# Fitting an antibody to a bacterial AMP-binding enzyme

The starting design is an antibody Fv, a pair of heavy-chain and light-chain variable domains, set against two helices and a loop of a bacterial AMP-binding enzyme. The target sequence may be just one domain of that enzyme.

Target: MKIRGFRIELGEIEACLLAAPGVREAAVVARHGQLVGYVVADDEALLAPLRERLQAQLPDYMVPARLMRLERMPLTPNRKLDRKALPEPQLQVRVREHV

Starting design: VH: EVQLQESGPSLVKPSQTLSLTCSVTGDSITSGVWSWIRKFPGNKLEYMGYITSRGYTRYHPSLKSRISITRDTSKNQYYLQLNSVTTEDTATYYCARNGDGYWGQGTSVTVSS VL: DIVLTQSPATLSVTPGDSVSLSCRASQSVGLFLHWYQQKSHESPRLLIKYASILNSGIPSRFSGSGSGTDFTLSINSVETEDFGMYFCQQGLSKAWTFGGGTKLEIK

A model of the two together, with the target as the first chain:
């Protein structure tokens, strides 16, 4: 997959998330030119450490703009990940602190 | 309760391929992350690599040229293949589910002529 | 690779003593530092994840602290079942590494 001229292997991002203790499932998709990560994890508190891991292991253009916790992954009738059914991340206002 | 059991040869000759099986009961290998770890003589542990719930693999860079981790979801098994072994590959090999402390008993593998 | 240096290599104690085991990373690992225990003839088990979070089923006499490069595993009032090897493991970088271990033994 290409985003802003970079070739991106979504599976590498998913593996980075999946390998962290407490993460049971992970999926990464491209939406509106940005990467969005989704995890099924034991605790919402894991999201911040997971973001640190992504930033430490991946180049900046591979780090998802958003990371969300789900109760379970949506599945197609054939019991495969339904990437189209993944929820849209909630819109959040970004504030620049050092402008 | 998740249980993991390693199986395979205990003696392998240098330059051969080491092949090990992890049999999993109590949960599906299509959920979680399933890894191989080894312990050398002298109690040093090395994380070798893993396979994810979706079949994606990642390997320790020092092993990348000769390691393969695969799975058979219908048998609920995943596998280690380590090519071109030397005596430095003598170790106890463990399969494990990442992040929650479910490890197999370990299997001792000696690489010797 | 990130090198994890554990100290002491061996710690001899009497049951009931409280002890601290050190793990130092060659560069920051943030909170991605986990502690494992391995008793003789047993498989390793996860004690502490993310520096300080007690894994399910682990007794509360175990605790962890630290961040970045300096980490401590503490055992309050060592019990006879606690003797064995203790390993730290970093999970921040792609090349996950273990420390060399600390042997906790009966005095």
């Amino acid at each position: 997959m290409k985003i802003r001229g970079f070739r991106i292997e979504l599976g590498e991002i998913e593996a980075c998330l999946l390998a962290a203790p407490g993460v049971r499932e992970a999926a990464v998709v491209a939406r509106h030119g940005q990467l969005v990560g989704y995890v099924v994890a034991d605790d919402e508190a894991l999201l911040a450490p997971l973001r640190e891991r992504l930033q430490a292991q991946l180049p900046d253009y591979m780090v998802p703009a958003r990371l969300m916790r789900l109760e379970r992954m949506p599945l197609t009738p054939n019991r495969k990940l339904d990437r189209k059914a993944l929820p849209e991340p909630q819109l959040q206002v970004r504030v620049r602190e050092h402008v | 309760e998740v249980q993991l059991q390693e199986s395979g040869p205990s003696l392998v000759k240098p330059s051969q391929t080491l092949s090990l099986t992890c049999s999993v009961t109590g949960d599906s290998i299509t959920s979680g992350v399933w890894s191989w770890i080894r312990k050398f003589p002298g109690n040093k542990l090395e994380y070798m690599g893993y396979i994810t719930s979706r079949g994606y693999t990642r390997y320790h860079p020092s092993l990348k040229s000769r390691i393969s981790i695969t799975r058979d979801t219908s048998k609920n098994q995943y596998y280690l293949q380590l090519n071109s072994v030397t005596t430095e590959d003598t170790a106890t090999y463990y399969c494990a589910r990442n992040g929650d402390g479910y490890w197999g008993q370990g299997t001792s593998v000696t690489v010797s002529s | 690779d990130i090198v994890l240096t554990q100290s002491p290599a061996t710690l001899s104690v009497t049951p009931g003593d409280s002890v601290s085991l050190s793990c130092r990373a060659s560069q920051s690992v943030g909170l991605f530092l986990h502690w494992y225990q391995q008793k003789s003839h047993e498989s390793p088990r996860l004690l502490i994840k993310y520096a300080s979070i007690l894994n399910s089923g682990i007794p509360s006499r175990f605790s962890g602290s630290g961040s970045g490069t300096d980490f401590t595993l503490s055992i309050n009032s060592v019990e006879t079942e606690d003797f064995g090897m203790y390993f730290c493991q970093q999970g921040l970088s792609k090349a996950w590494t273990f420390g060399g271990g600390t042997k906790l033994e009966i005095k």

Residues are numbered sequentially along each chain, without an antibody numbering scheme. All structures and outcomes here are computed predictions, not measurements.

Heavy-chain V33, Y50, T52 and Y56 lie along the target helix running from G11 to A19. Light-chain H34, K49 and Y50 gather around target P21 in the following loop, while light-chain CDR-L1 and CDR-L3 meet a second helix, from P49 to Q57. Each trial makes one mutation in the template, meaning the best design so far.

## Light-chain G to T at position 91

Does this mutation weaken or strengthen the association with the target?

Result: It is predicted to weaken it, so G91 stays.

This CDR-L3 glycine hydrogen bonds to target R53 through its backbone. Threonine keeps that bond and adds others to R53 and Q57, so the contacts do not explain the loss. A branched side chain may strain a spot suited to glycine.

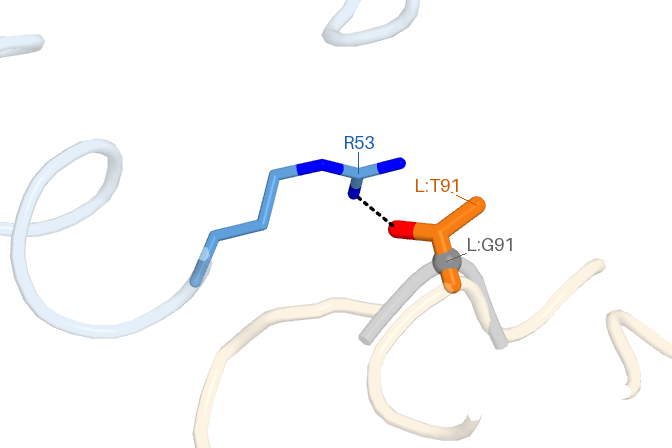
Light-chain G to T at position 91 beside target R53, with the old side chain gray, the new one orange and target residues blue. The close-ups each come from a single predicted structure, whose polar contacts are dashed; the discussion ignores those that don't recur across predictions.

## Light-chain L to I at position 92

Should this mutation go into affinity maturation?

Result: It is optional, as predicted binding is about the same. The template keeps leucine.

Both isomers rest against target E52 and A56 and make a backbone hydrogen bond to Q57. Moving the side chain's branch point seems to matter little here.

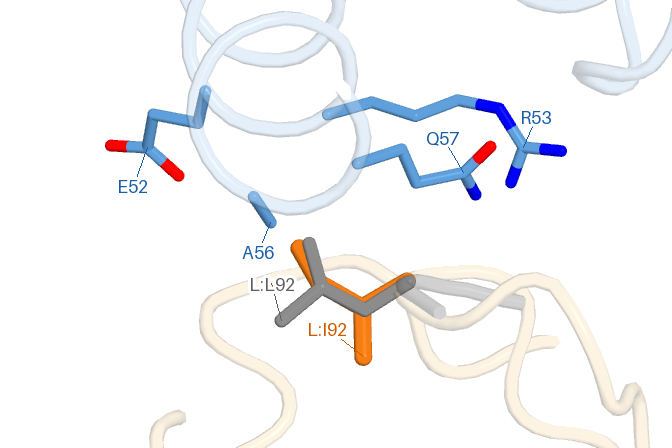
Light-chain L to I at position 92, with target E52, R53, A56 and Q57.

## Light-chain L to V at position 31

Does this variant lose affinity for the target?

Result: No, predicted affinity is preserved, and the template is unchanged.

In CDR-L1, leucine only grazes target E52. The shorter valine settles against P49, and light-chain F32 gains contact with E52, but this rearrangement brings no clear benefit.

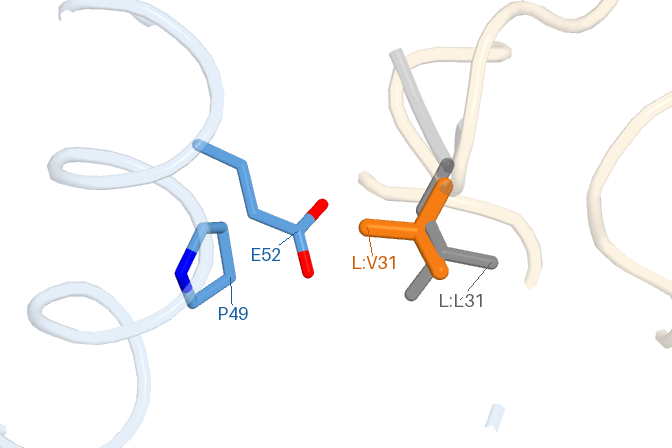
Light-chain L to V at position 31, with target P49 and E52.

## Heavy-chain R to I at position 54

Does this mutation leave binding better or worse than the template's?

Result: Neither; modelled binding looks about equal. R54 remains.

The CDR-H2 arginine brushes target A26 and L81, while isoleucine brushes G11 and E14. Neither is firmly engaged, which may be why losing the charge makes little difference.

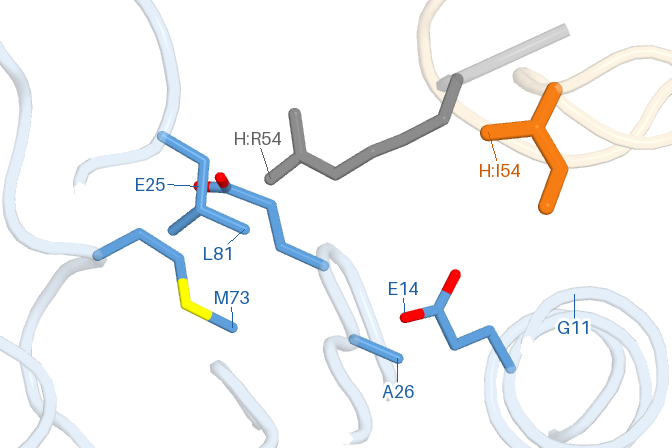
Heavy-chain R to I at position 54, with target residues including G11, E14, A26 and L81.

## Heavy-chain G to W at position 32

Does this mutation weaken or strengthen the association?

Result: It does neither in the prediction, and is not carried forward.

The CDR-H1 glycine has no lasting target contact. Tryptophan reaches target R24, and heavy-chain G99 gains a backbone hydrogen bond with target G22. Aromatic rings often pair well with arginine, yet the extra contact gives no evident gain.

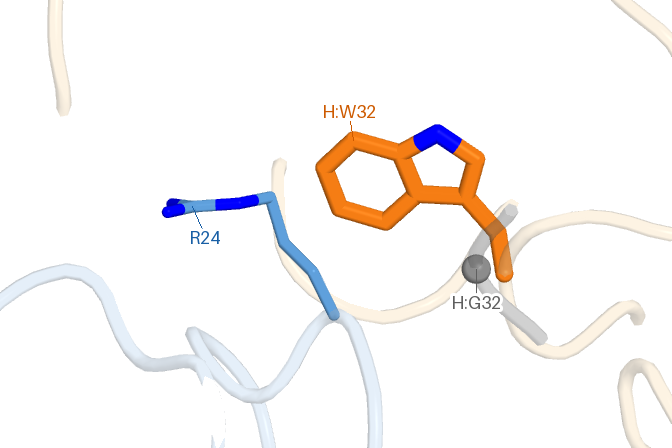
Heavy-chain G to W at position 32, with target R24.

## Light-chain W to S at position 96

Should this mutation go into affinity maturation?

Result: Yes, it is predicted to boost binding. S96 joins the template.

The CDR-L3 tryptophan presses against target A19 and R53, whereas serine makes no stable target contact. Light-chain F32 now reaches target A20, and light-chain L92 reaches R53. Removing the bulky ring plausibly lets its neighbours sit more comfortably.

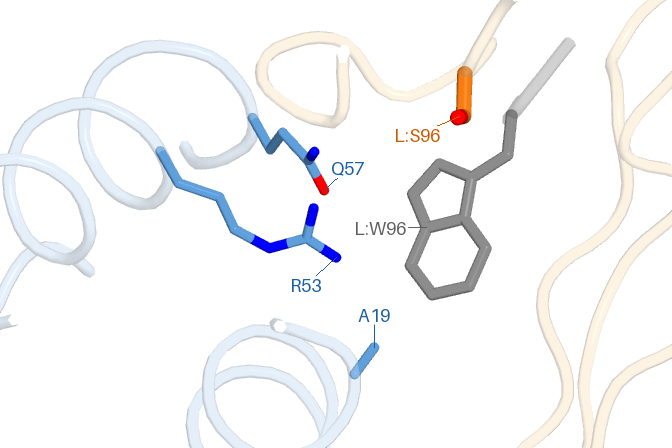
Light-chain W to S at position 96, with target A19, R53 and Q57.

## Light-chain Y to D at position 50

Does this variant lose affinity for the target?

Result: Yes, the predicted loss is large. Y50 stays.

This CDR-L2 tyrosine lies against target P21, L46 and P49 and hydrogen bonds to the P21 backbone. With aspartate, the complex has no reliable predicted arrangement, so new contacts cannot be described. A short, charged side chain is probably a poor match for this nonpolar patch.

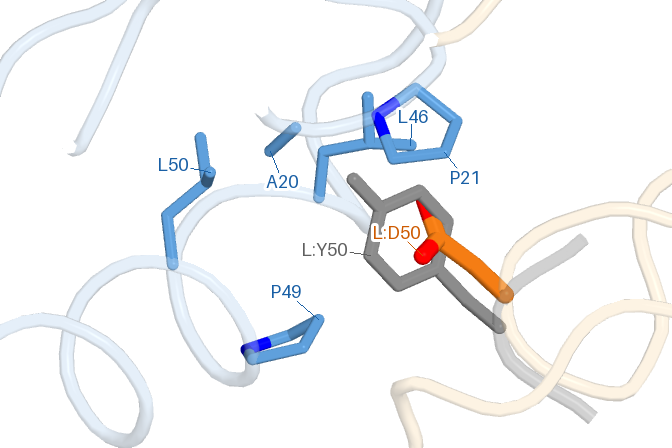
Light-chain Y to D at position 50, laid onto the earlier design's pose, with target A20, P21, L46, P49 and L50.

## Light-chain Y to W at position 50

Does this mutation leave binding better or worse than the template's?

Result: Worse, according to the prediction. Tyrosine stays again.

Tryptophan keeps the hydrogen bond to the target P21 backbone and touches L46 and P49, but trades packing against P21 for A20 and L50. Light-chain K49 gains contact with target P21 and light-chain G91 bonds to Q57, while light-chain L92 loses R53. Together with aspartate, this suggests the site suits tyrosine's particular size and shape.

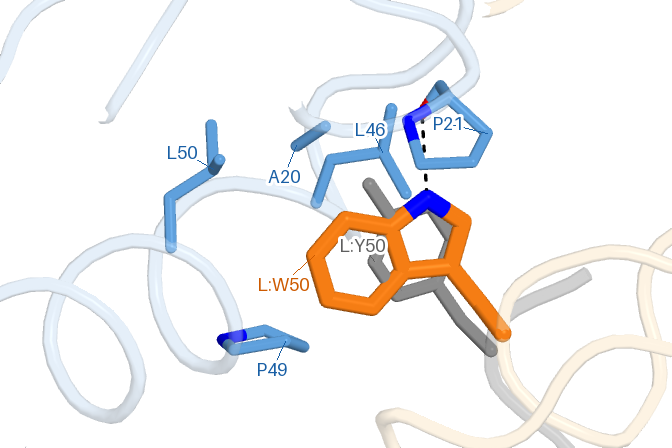
Light-chain Y to W at position 50, with target A20, P21, L46, P49 and L50.

## Heavy-chain G to S at position 99

Does this mutation weaken or strengthen the association?

Result: It strengthens the predicted association, and S99 enters the template.

The CDR-H3 glycine only skims target P21 and G22. Serine forms a backbone-to-backbone hydrogen bond with G22, and light-chain K49 gains contact with target D42. Serine is less flexible than glycine and may steady the loop. The bond alone may not be enough, since it also appeared with heavy-chain W32 without benefit.

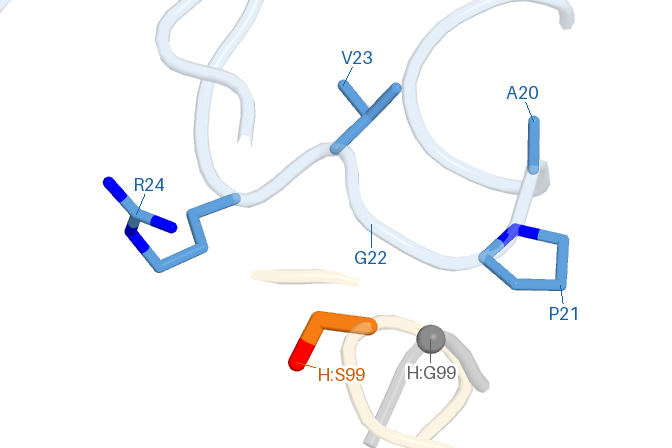
Heavy-chain G to S at position 99, with the target stretch from A20 to R24.

## Light-chain F to N at position 32

Should this mutation go into affinity maturation?

Result: Yes, modelled binding improves. The template takes N32.

Phenylalanine sits against target A20, P49 and R53. Asparagine keeps the P49 contact and hydrogen bonds to both the P49 backbone and E52. Light-chain L31 also gains a backbone hydrogen bond to target E52, while light-chain L92 loses R53. An amide can satisfy polar groups on this helix that a phenyl ring cannot, which likely outweighs the lost packing.

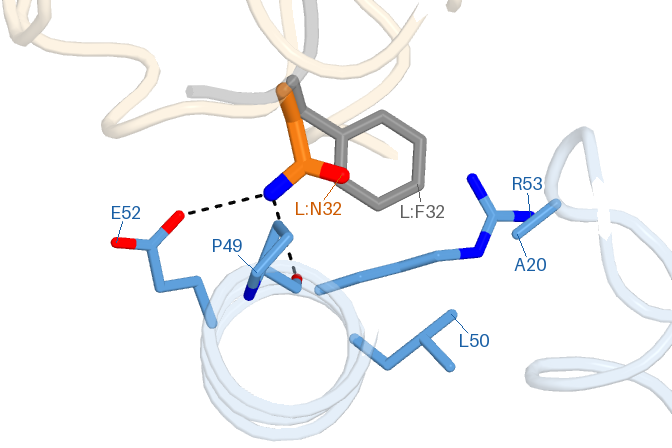
Light-chain F to N at position 32, with target A20, P49, E52 and R53.

## Heavy-chain I to V at position 29

Does this variant lose affinity for the target?

Result: No, computed affinity holds, and the template keeps isoleucine.

Neither residue makes steady target contact from this CDR-H1 position, so trimming one carbon has little to disturb at the interface.

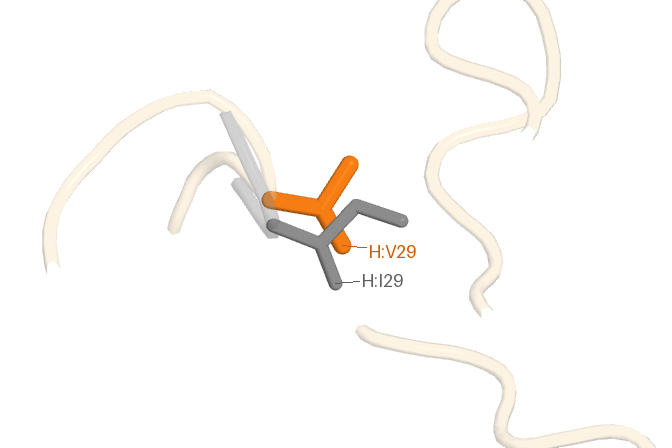
Heavy-chain I to V at position 29, with no target residue close enough to draw.

## Light-chain G to N at position 30

Does this mutation leave binding better or worse than the template's?

Result: Neither; predicted binding is much the same. G30 remains.

Glycine is only just in touch with target E52. Asparagine leans against it more fully but adds no hydrogen bond, and the closer contact seems to count for little.

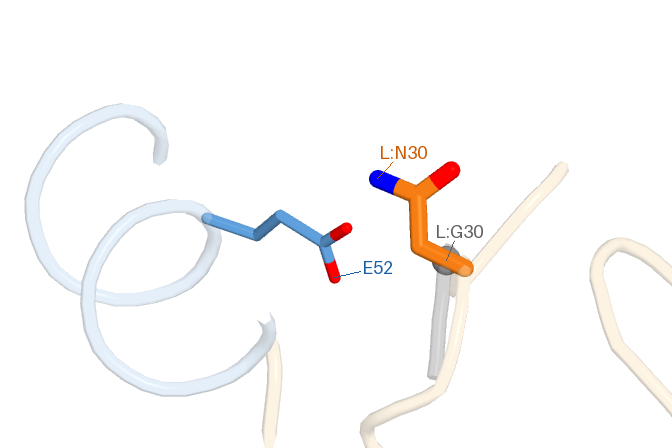
Light-chain G to N at position 30, with target E52.

## Light-chain H to P at position 34

Does this mutation weaken or strengthen the association?

Result: Predicted binding weakens, so histidine stays.

Histidine rests against target P21, a contact proline loses. Light-chain N32 picks up target R53, but light-chain K49 loses its contacts with target G22 and D42, including a salt bridge to D42. Proline lacks a backbone NH and may distort the strand that supports this part of the interface.

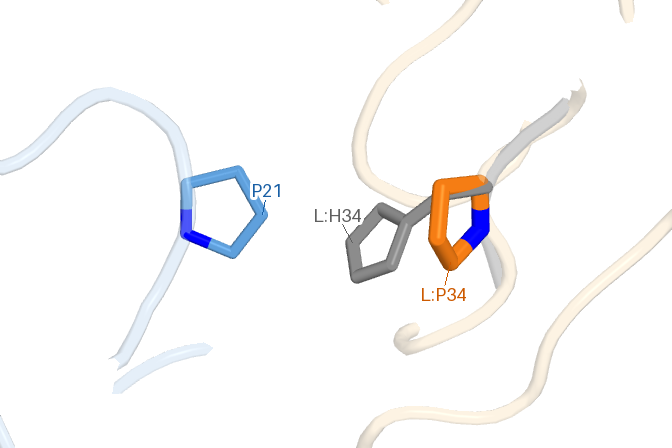
Light-chain H to P at position 34, with target P21.

## Light-chain S to K at position 52

Should this mutation go into affinity maturation?

Result: It is optional, with binding predicted to be unaffected. The template keeps serine.

Neither side chain engages the target from this CDR-L2 position, so the added positive charge has no steady partner there.

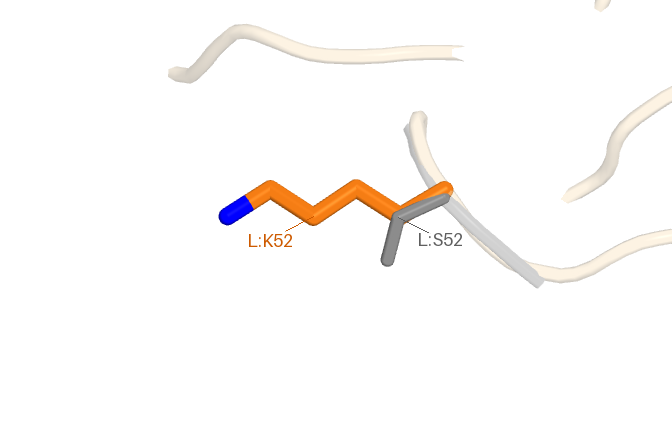
Light-chain S to K at position 52, with no target residue near enough to show.

## Light-chain L to R at position 31

Does this variant lose affinity for the target?

Result: No, it is expected to keep its affinity. L31 stays.

Leucine now touches target P49 and bonds to E52 through its backbone. Arginine keeps the bond, gives up P49 and forms no salt bridge, while light-chain K49 loses its packing against target D42. As with valine, side-chain identity seems unimportant here.

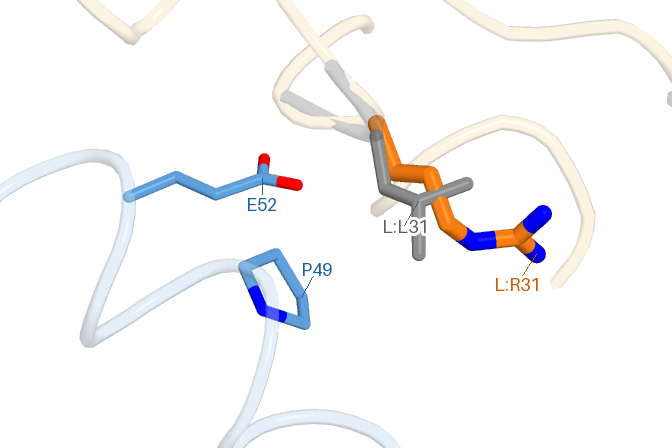
Light-chain L to R at position 31, with target P49 and E52.

## Light-chain K to Y at position 94

Does this mutation leave binding better or worse than the template's?

Result: Neither; the predictions look about equal, and lysine remains.

Lysine lies against target Q57. Tyrosine hardly reaches it, and light-chain S93 loses its backbone hydrogen bond to Q57. These CDR-L3 contacts appear dispensable.

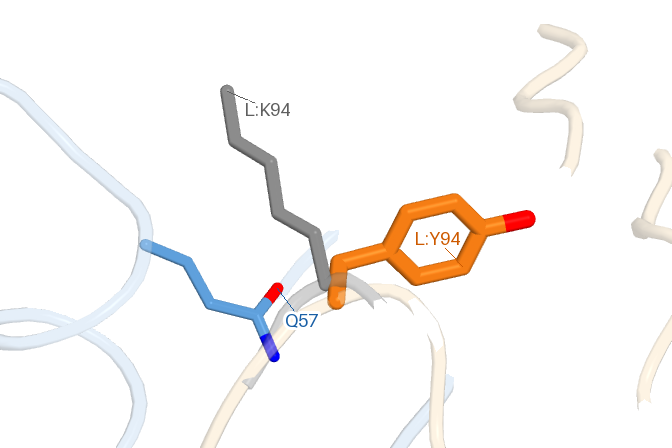
Light-chain K to Y at position 94, with target Q57.

## The final design

The best design carries three mutations: light-chain W to S at position 96, heavy-chain G to S at position 99 and light-chain F to N at position 32. Its interface is confidently modelled, and its predicted binding is far better than the starting design's.

Final design: VH: EVQLQESGPSLVKPSQTLSLTCSVTGDSITSGVWSWIRKFPGNKLEYMGYITSRGYTRYHPSLKSRISITRDTSKNQYYLQLNSVTTEDTATYYCARNSDGYWGQGTSVTVSS VL: DIVLTQSPATLSVTPGDSVSLSCRASQSVGLNLHWYQQKSHESPRLLIKYASILNSGIPSRFSGSGSGTDFTLSINSVETEDFGMYFCQQGLSKASTFGGGTKLEIK

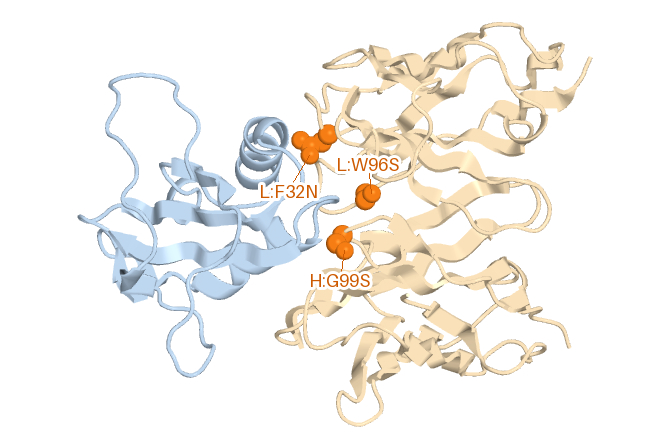
The whole final complex, with the target pale blue, the binder pale orange and side chains that differ from the start as orange spheres.

## What this target wants from a binder

Around target P21, the predictions favor tyrosine at light-chain 50, covering P21, L46 and P49, with light-chain H34 alongside. Light-chain K49 pairs with target D42, and serine at heavy-chain 99 meets the G22 backbone.

Along the helix from P49 to Q57, they favor a compact hydrogen-bonding amide at light-chain 32, glycine at light-chain 91 and a small side chain, serine, at light-chain 96. Heavy-chain V33, Y50, T52 and Y56 cover the other helix, though no trial tests them. Heavy-chain R54 ends up in a salt bridge with target E14 but also near the like-charged R83, so its value is uncertain.

The predictions argue against aspartate or tryptophan at light-chain 50, proline at 34, threonine at 91 and the original large rings at 32 and 96. Extra contacts alone are a poor guide: the modelled gains come from small polar residues in the right places.